The target was 5-carboxymethyl-2-hydroxymuconate isomerase from Pseudoalteromonas, and the binder was a 115-residue nanobody. The site lay mainly along a helical stretch of the target, where hydrophobic side chains sit among polar and charged ones.

Target sequence: MPHIIIEHSPTLQIDASELLSSVHQSVIDSTLFDITTIKTRLIEYQACLLGDGKKDFVHVQIHLLEGRTQAQKQILSELVLARLQHVLSDSVSLSVHPYDLDPTIYRKN

Starting nanobody: QLQLVESGGGLVQAGGSMRLSCAASRNSDIYTMGWHRQAPGKQRELVAKIILNFILYADSVKGRFTISRDNTKNTVYLQMNSLKVEDTAVYYCAARVLLESDEYWGQGTQVTVSS

Predicted structure:
Amino acid sequence: MPHIIIEHSPTLQIDASELLSSVHQSVIDSTLFDITTIKTRLIEYQACLLGDGKKDFVHVQIHLLEGRTQAQKQILSELVLARLQHVLSDSVSLSVHPYDLDPTIYRKN
Amino acid sequence: QLQLVESGGGLVQAGGSMRLSCAASRNSDIYTMGWHRQAPGKQRELVAKIILNFILYADSVKGRFTISRDNTKNTVYLQMNSLKVEDTAVYYCAARVLLESDEYWGQGTQVTVSS
Repeated sequence: MPHIIIEHSPTLQIDASELLSSVHQSVIDSTLFDITTIKTRLIEYQACLLGDGKKDFVHVQIHLLEGRTQAQKQILSELVLARLQHVLSDSVSLSVHPYDLDPTIYRKN
Repeated sequence: QLQLVESGGGLVQAGGSMRLSCAASRNSDIYTMGWHRQAPGKQRELVAKIILNFILYADSVKGRFTISRDNTKNTVYLQMNSLKVEDTAVYYCAARVLLESDEYWGQGTQVTVSS
């Protein structure tokens, strides 16, 4: 059951639905989750400033229930990063990080 | 330390084929192996990557290049068919090891496609 949050700069040159579907598919390809539970969304920021002087960034947060190993999470991050590298210019700053959620306090319907 | 050694590069005519090999110095917990290339005056770009069982290709090479891995020899291969002049570049092997932050790179092998 992961929540996928794609954060990106305002000037990013890519179709939003292409970015969304590319990341969503990479999470499916990890085989770590029931496909029906994956929830993916985009946040476009109004402005950004990057310390390395690049104009654009994409950062993906993956919030998943606790229980996957560090190795599984490492592979997940690499799959998502590889898909981003495939669809975006290497002039774009890219990063991905998974975060464990505590199942004793997470609630859904 | 992991060392990656590329081989198989050289000169080939357009429309021809070539196979690159990359041997890793040890059979450690390598979970990603792949190929990047850099043409003169251009940025390095992904060509193909294997992440465990997943294979990704750059659009420019889909249908022409095939990546494969022989886990018993710690070797990744890039079969390049229907080569074009624009495939001319230095090809670099890259790998990541499980639970390490560093990415390992080979020294590269030159591929030159003549018209």

All structures and binding effects were computed, not measured. Residues are numbered sequentially along each chain, not by an antibody scheme.

At the start, the binder's CDR2 residues I51, L52, F54 and L56 covered target I75, L79 and A82. Binder K49 and R96 formed salt bridges with target E78, against which CDR1's Y31 also lay. Each trial changed the parent, meaning the best design so far, and was compared with it.

Trial 1 combined F54N, L98W and E100Q, and predicted binding was weaker than the parent's. Binder F54 had rested against target D29, S30 and L79, while in CDR3, L98 met target A71 and E100 grazed target Q74. The variant could not be placed reliably, so lost aromatic packing and crowding by tryptophan were only possible explanations.

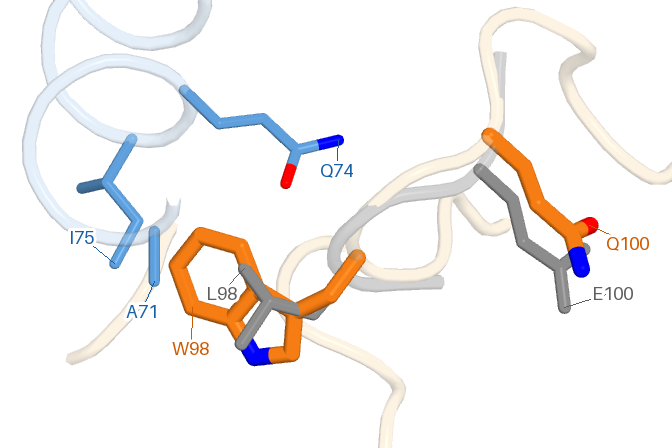
L98W and E100Q near target A71, Q74 and I75, overlaid on the parent's pose, with old side chains gray, new ones orange and target residues blue. Dashes in these pictures mark polar contacts in a single prediction; the description keeps to bonds found in a majority of the models.

In trial 2, L56W with E100D was likely a setback. Binder L56 had sat against target A82, where a bulky indole may have been hard to accommodate. No dependable binding arrangement emerged to test that idea or exclude an effect of the shortened acid.

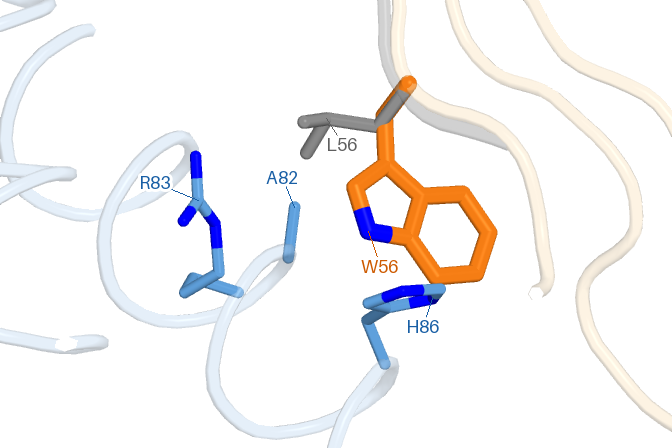
L56W near target A82, R83 and H86, overlaid on the parent's pose.

Trial 3, A58S, was flagged as making little difference to predicted affinity. The CDR2 alanine had only brushed target H86, and serine found no lasting partner. Neighbouring contacts were both gained and lost, and the parent was retained.

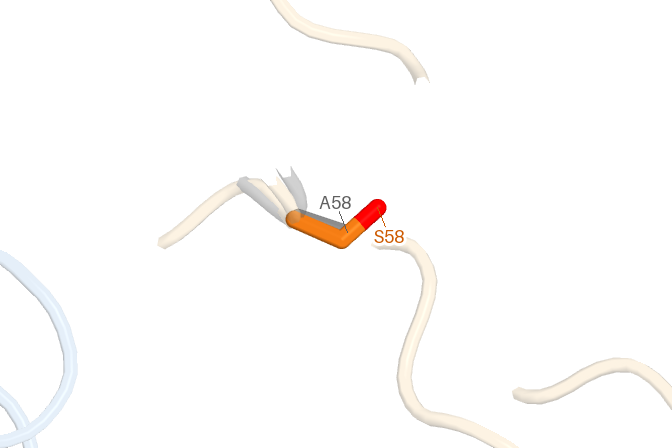
A58S, with the parent overlaid on the variant's pose.

Trial 4 made T32N, F54H and L56E, and modelled binding was weaker than the parent's. Binder T32 had skimmed target E78, while F54 and L56 covered target L79 and A82. Making that cover more polar may have been costly, but the new complex was too uncertain to interpret.

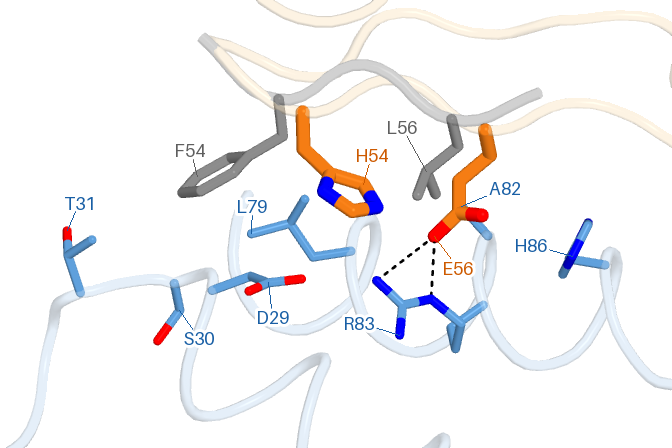
F54H and L56E near target D29, S30, L79, A82 and H86.

Trial 5, with I51L, L52I and V97Y, was probably a step backward. Binder I51 had contacted target E78 and L79, L52 had met target I75, and V97 had scarcely reached target Q74. The substitutions moved side-chain branches in CDR2 and added bulk in CDR3, but yielded no trustworthy pose to show which mattered.

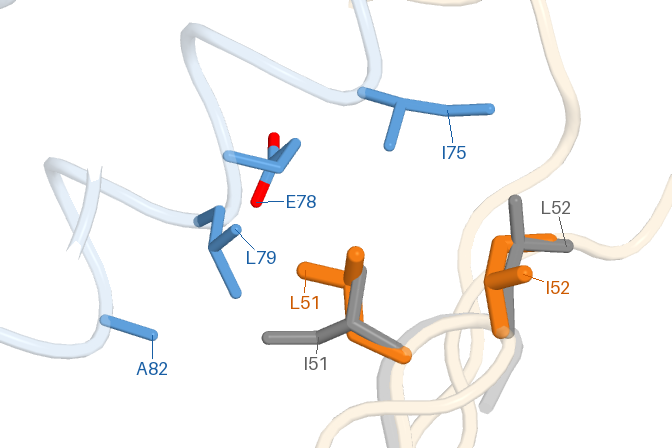
I51L and L52I near target I75, E78, L79 and A82.

In trial 6, F54K, L98A and L99Q signalled a possible loss of predicted affinity. All three reduced hydrophobic surface, which had faced target L79, A71 and Q70 respectively. Poorer burial was plausible, although the variant's placement was unresolved. The starting design remained the parent.

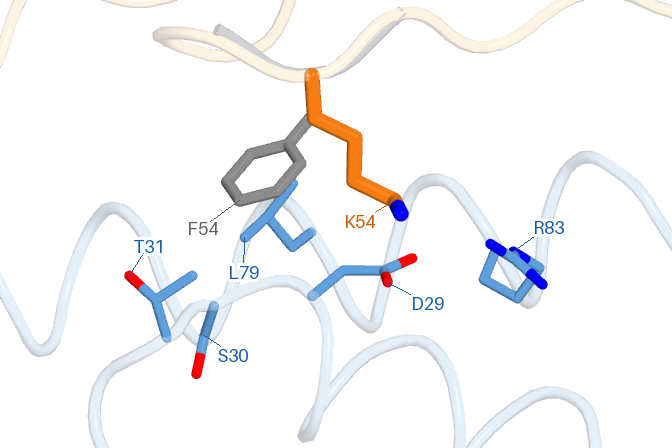
F54K near target D29, S30, L79 and R83, overlaid on the parent's pose.

Trial 7 paired A58K with L98P, and predicted binding was stronger than the parent's. Binder position 58 exchanged a glancing contact with target H86 for one with D90, in the loop beyond the helix, while P98 kept leucine's contact with target A71. Charge attraction or a stiffer CDR3 may have outweighed the loss of binder K49's salt bridge to target E78. Both substitutions were carried forward.

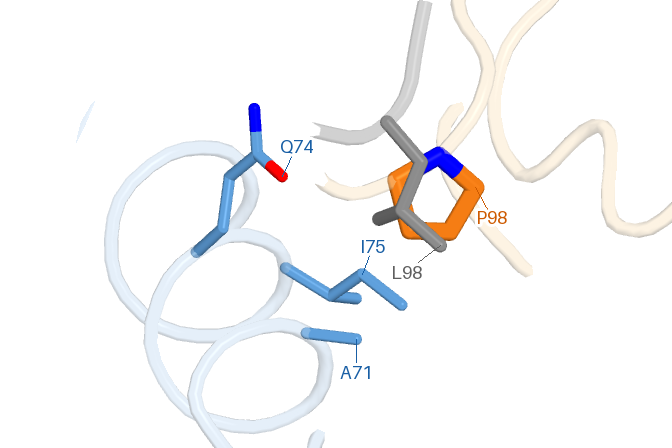
L98P near target A71, Q74 and I75.

In trial 8, I51V, L56V and S101R were likely a large improvement. Binder V51 retained target L79 and A82 and added E78, whereas V56 kept target Q85 and H86 but left A82. Position 101 had no steady contact before or after. Binder K49 regained its salt bridge, although binder E45 approached the like-charged target D90. The smaller valines may have let CDR2 settle better against the helix, but no substitution was tested alone. All three entered the parent.

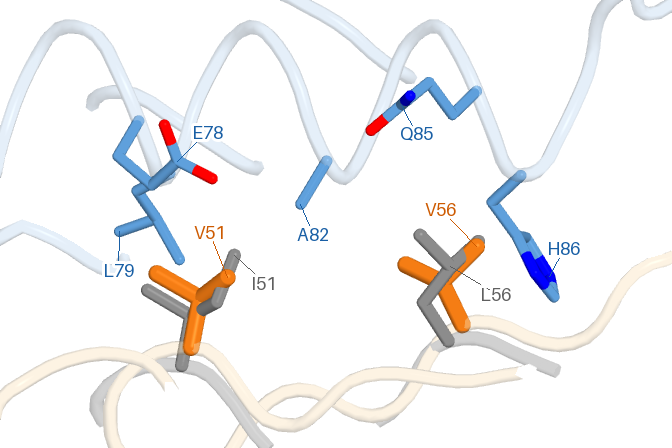
I51V and L56V near target E78, L79, A82, Q85 and H86.

Trial 9, comprising Y31K, F54T and V56A, was flagged for a possible drop in computed affinity. Binder K31 kept target I75 but lost tyrosine's contacts with Q74 and E78, and neither T54 nor A56 still packed against target H86. Binder K49 also lost its salt bridge. New hydrogen bonds elsewhere apparently did not compensate.

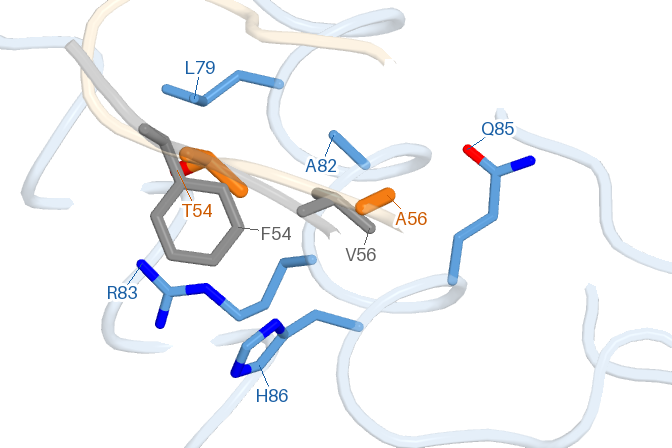
F54T and V56A near target A82, R83, Q85 and H86.

Trial 10 introduced Y31Q, V56Y and E100T, with weaker binding expected than for the parent. Binder Q31 traded broad aromatic packing for a hydrogen bond to the backbone of target A71. Binder Y56 kept valine's partners, but T100 lost the backbone hydrogen bond that E100 now made to target Q74. Either loss could have contributed.

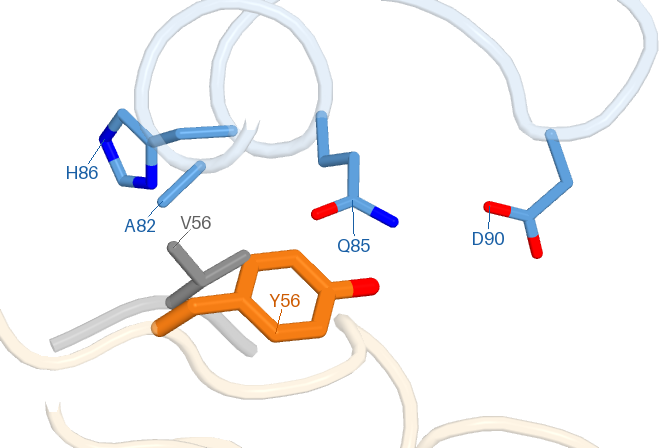
V56Y near target A82, Q85, H86 and D90.

In trial 11, F54Y with K58R was likely a setback. Binder Y54 preserved the ring's contacts with target A82, R83 and H86 and added a hydrogen bond to R83. Arginine maintained the salt bridge that binder K58 had by now formed with target D90. The contacts did not explain the result.

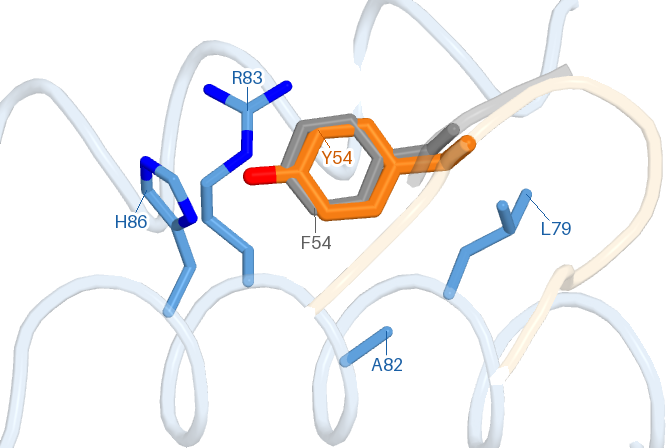
F54Y near target L79, A82, R83 and H86.

Trial 12, L99G, signalled a possible gain in predicted affinity. Removing this CDR3 side chain gave up packing against target Q70 and A71 but preserved the backbone hydrogen bond to target Q74. The backbone therefore seemed to be the useful part, and glycine may have let it sit with less strain. The substitution was kept.

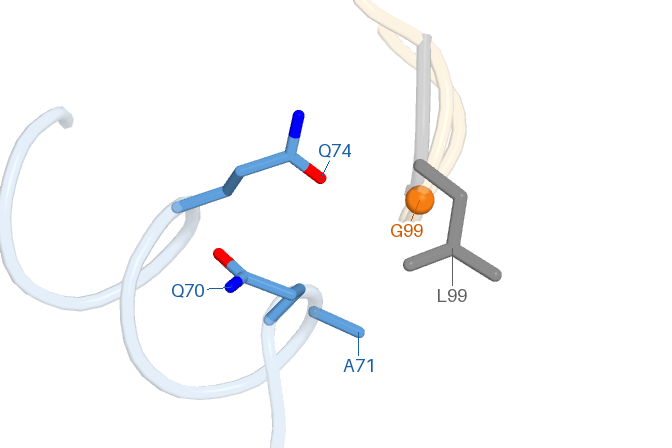
L99G near target Q70, A71 and Q74.

Trial 13 combined Y31R and K49Y, and modelled binding was far weaker than the parent's. Binder R31 held target I75 but lost E78. Binder Y49 still touched target A82 and hydrogen-bonded to Q85, but a neutral phenol could not replace lysine's salt bridge to E78. Both substitutions thus withdrew contacts from the same glutamate, a plausible cause that could not be assigned to either alone.

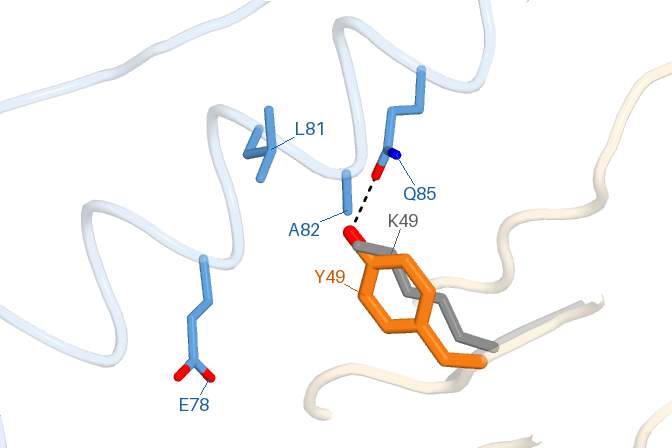
K49Y near target E78, L81, A82 and Q85.

In trial 14, T32A with I55P was probably an improvement. Alanine gave up threonine's faint contact with target E78, and proline, like isoleucine, only brushed target H86. However, binder framework residue D59 gained packing and backbone-mediated hydrogen bonds with target D90. This suggested an indirect effect, perhaps through proline restricting the shape of CDR2. Both substitutions were adopted.

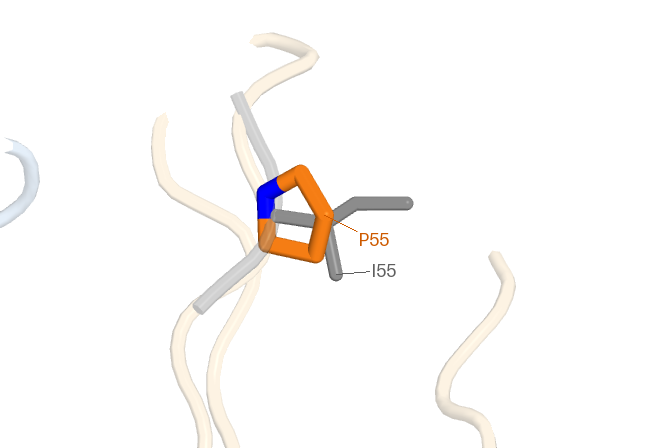
I55P in the binder's CDR2.

Trial 15, V51P, was flagged for a large loss of predicted affinity. Valine had spanned target E78, L79 and A82, whereas proline reached only E78. This single substitution pointed to the importance of hydrophobic contact at the middle of the helix, although proline, lacking an amide hydrogen, may also have disturbed the binder's backbone.

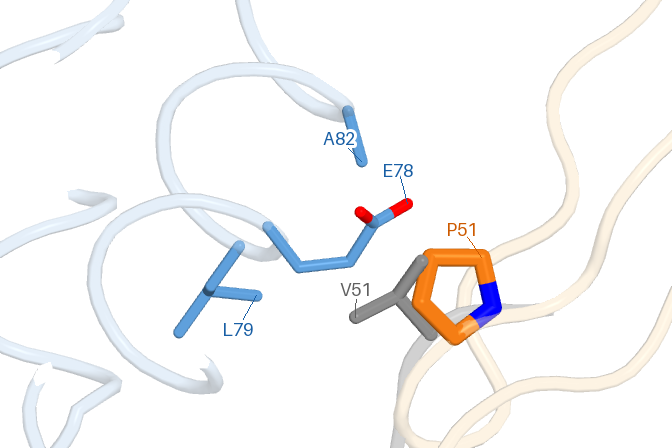
V51P near target E78, L79 and A82.

Trial 16 made P55T, R96K and G99N, and predicted binding was about equivalent to the parent's. Binder T55 remained marginal, K96 preserved the salt bridge to target E78, and N99 kept the backbone bond to target Q74 while adding a hydrogen bond to Q70. Binder D59 lost its hydrogen bonds to target D90, so gains and losses may have cancelled. The parent was retained.

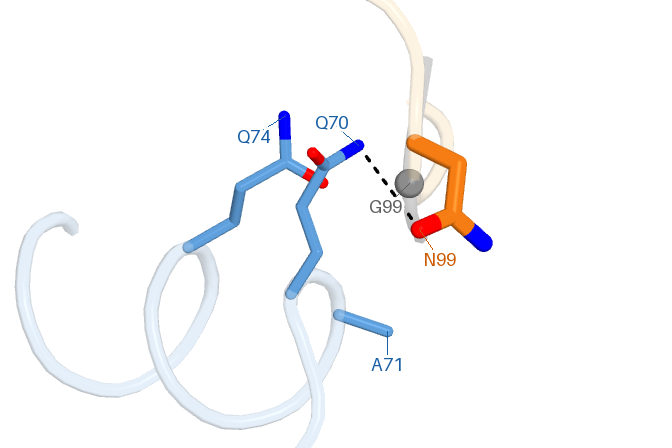
G99N near target Q70, A71 and Q74.

The best design overall came from trial 14 and carried T32A, I51V, I55P, L56V, A58K, L98P, L99G and S101R. It was predicted to be far better than the start, with a confidently modelled interface.

Final nanobody: QLQLVESGGGLVQAGGSMRLSCAASRNSDIYAMGWHRQAPGKQRELVAKIVLNFPVYKDSVKGRFTISRDNTKNTVYLQMNSLKVEDTAVYYCAARVPGERDEYWGQGTQVTVSS

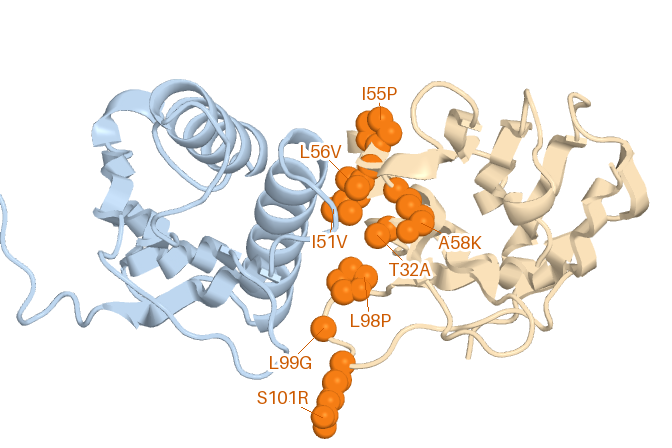
The final complex, with the target pale blue, the binder pale orange and side chains that differ from the start shown as orange spheres.

Against this target, the predictions favored a compact hydrophobic CDR2 face along the helix: valines at binder positions 51 and 56, leucine at 52 against target I75, and phenylalanine at 54 against target A82, R83 and H86. Around target E78 they favored tyrosine at binder position 31 and positive side chains at 49 and 96, although K49 retained only its hydrogen bond to target Q85 in the final model. At one end of the site, binder K58 and D59 engaged the target loop at D90. At the other, the backbone of binder residues 99 and 100 bonded to target Q74, with no side chain needed at 99.

The clearest substitution to avoid was proline at binder position 51. Replacing Y31 or K49, making position 54 more polar, or placing an aromatic, an acid or alanine at 56 also accompanied poorer predictions, but always alongside other substitutions, so those cautions were less certain.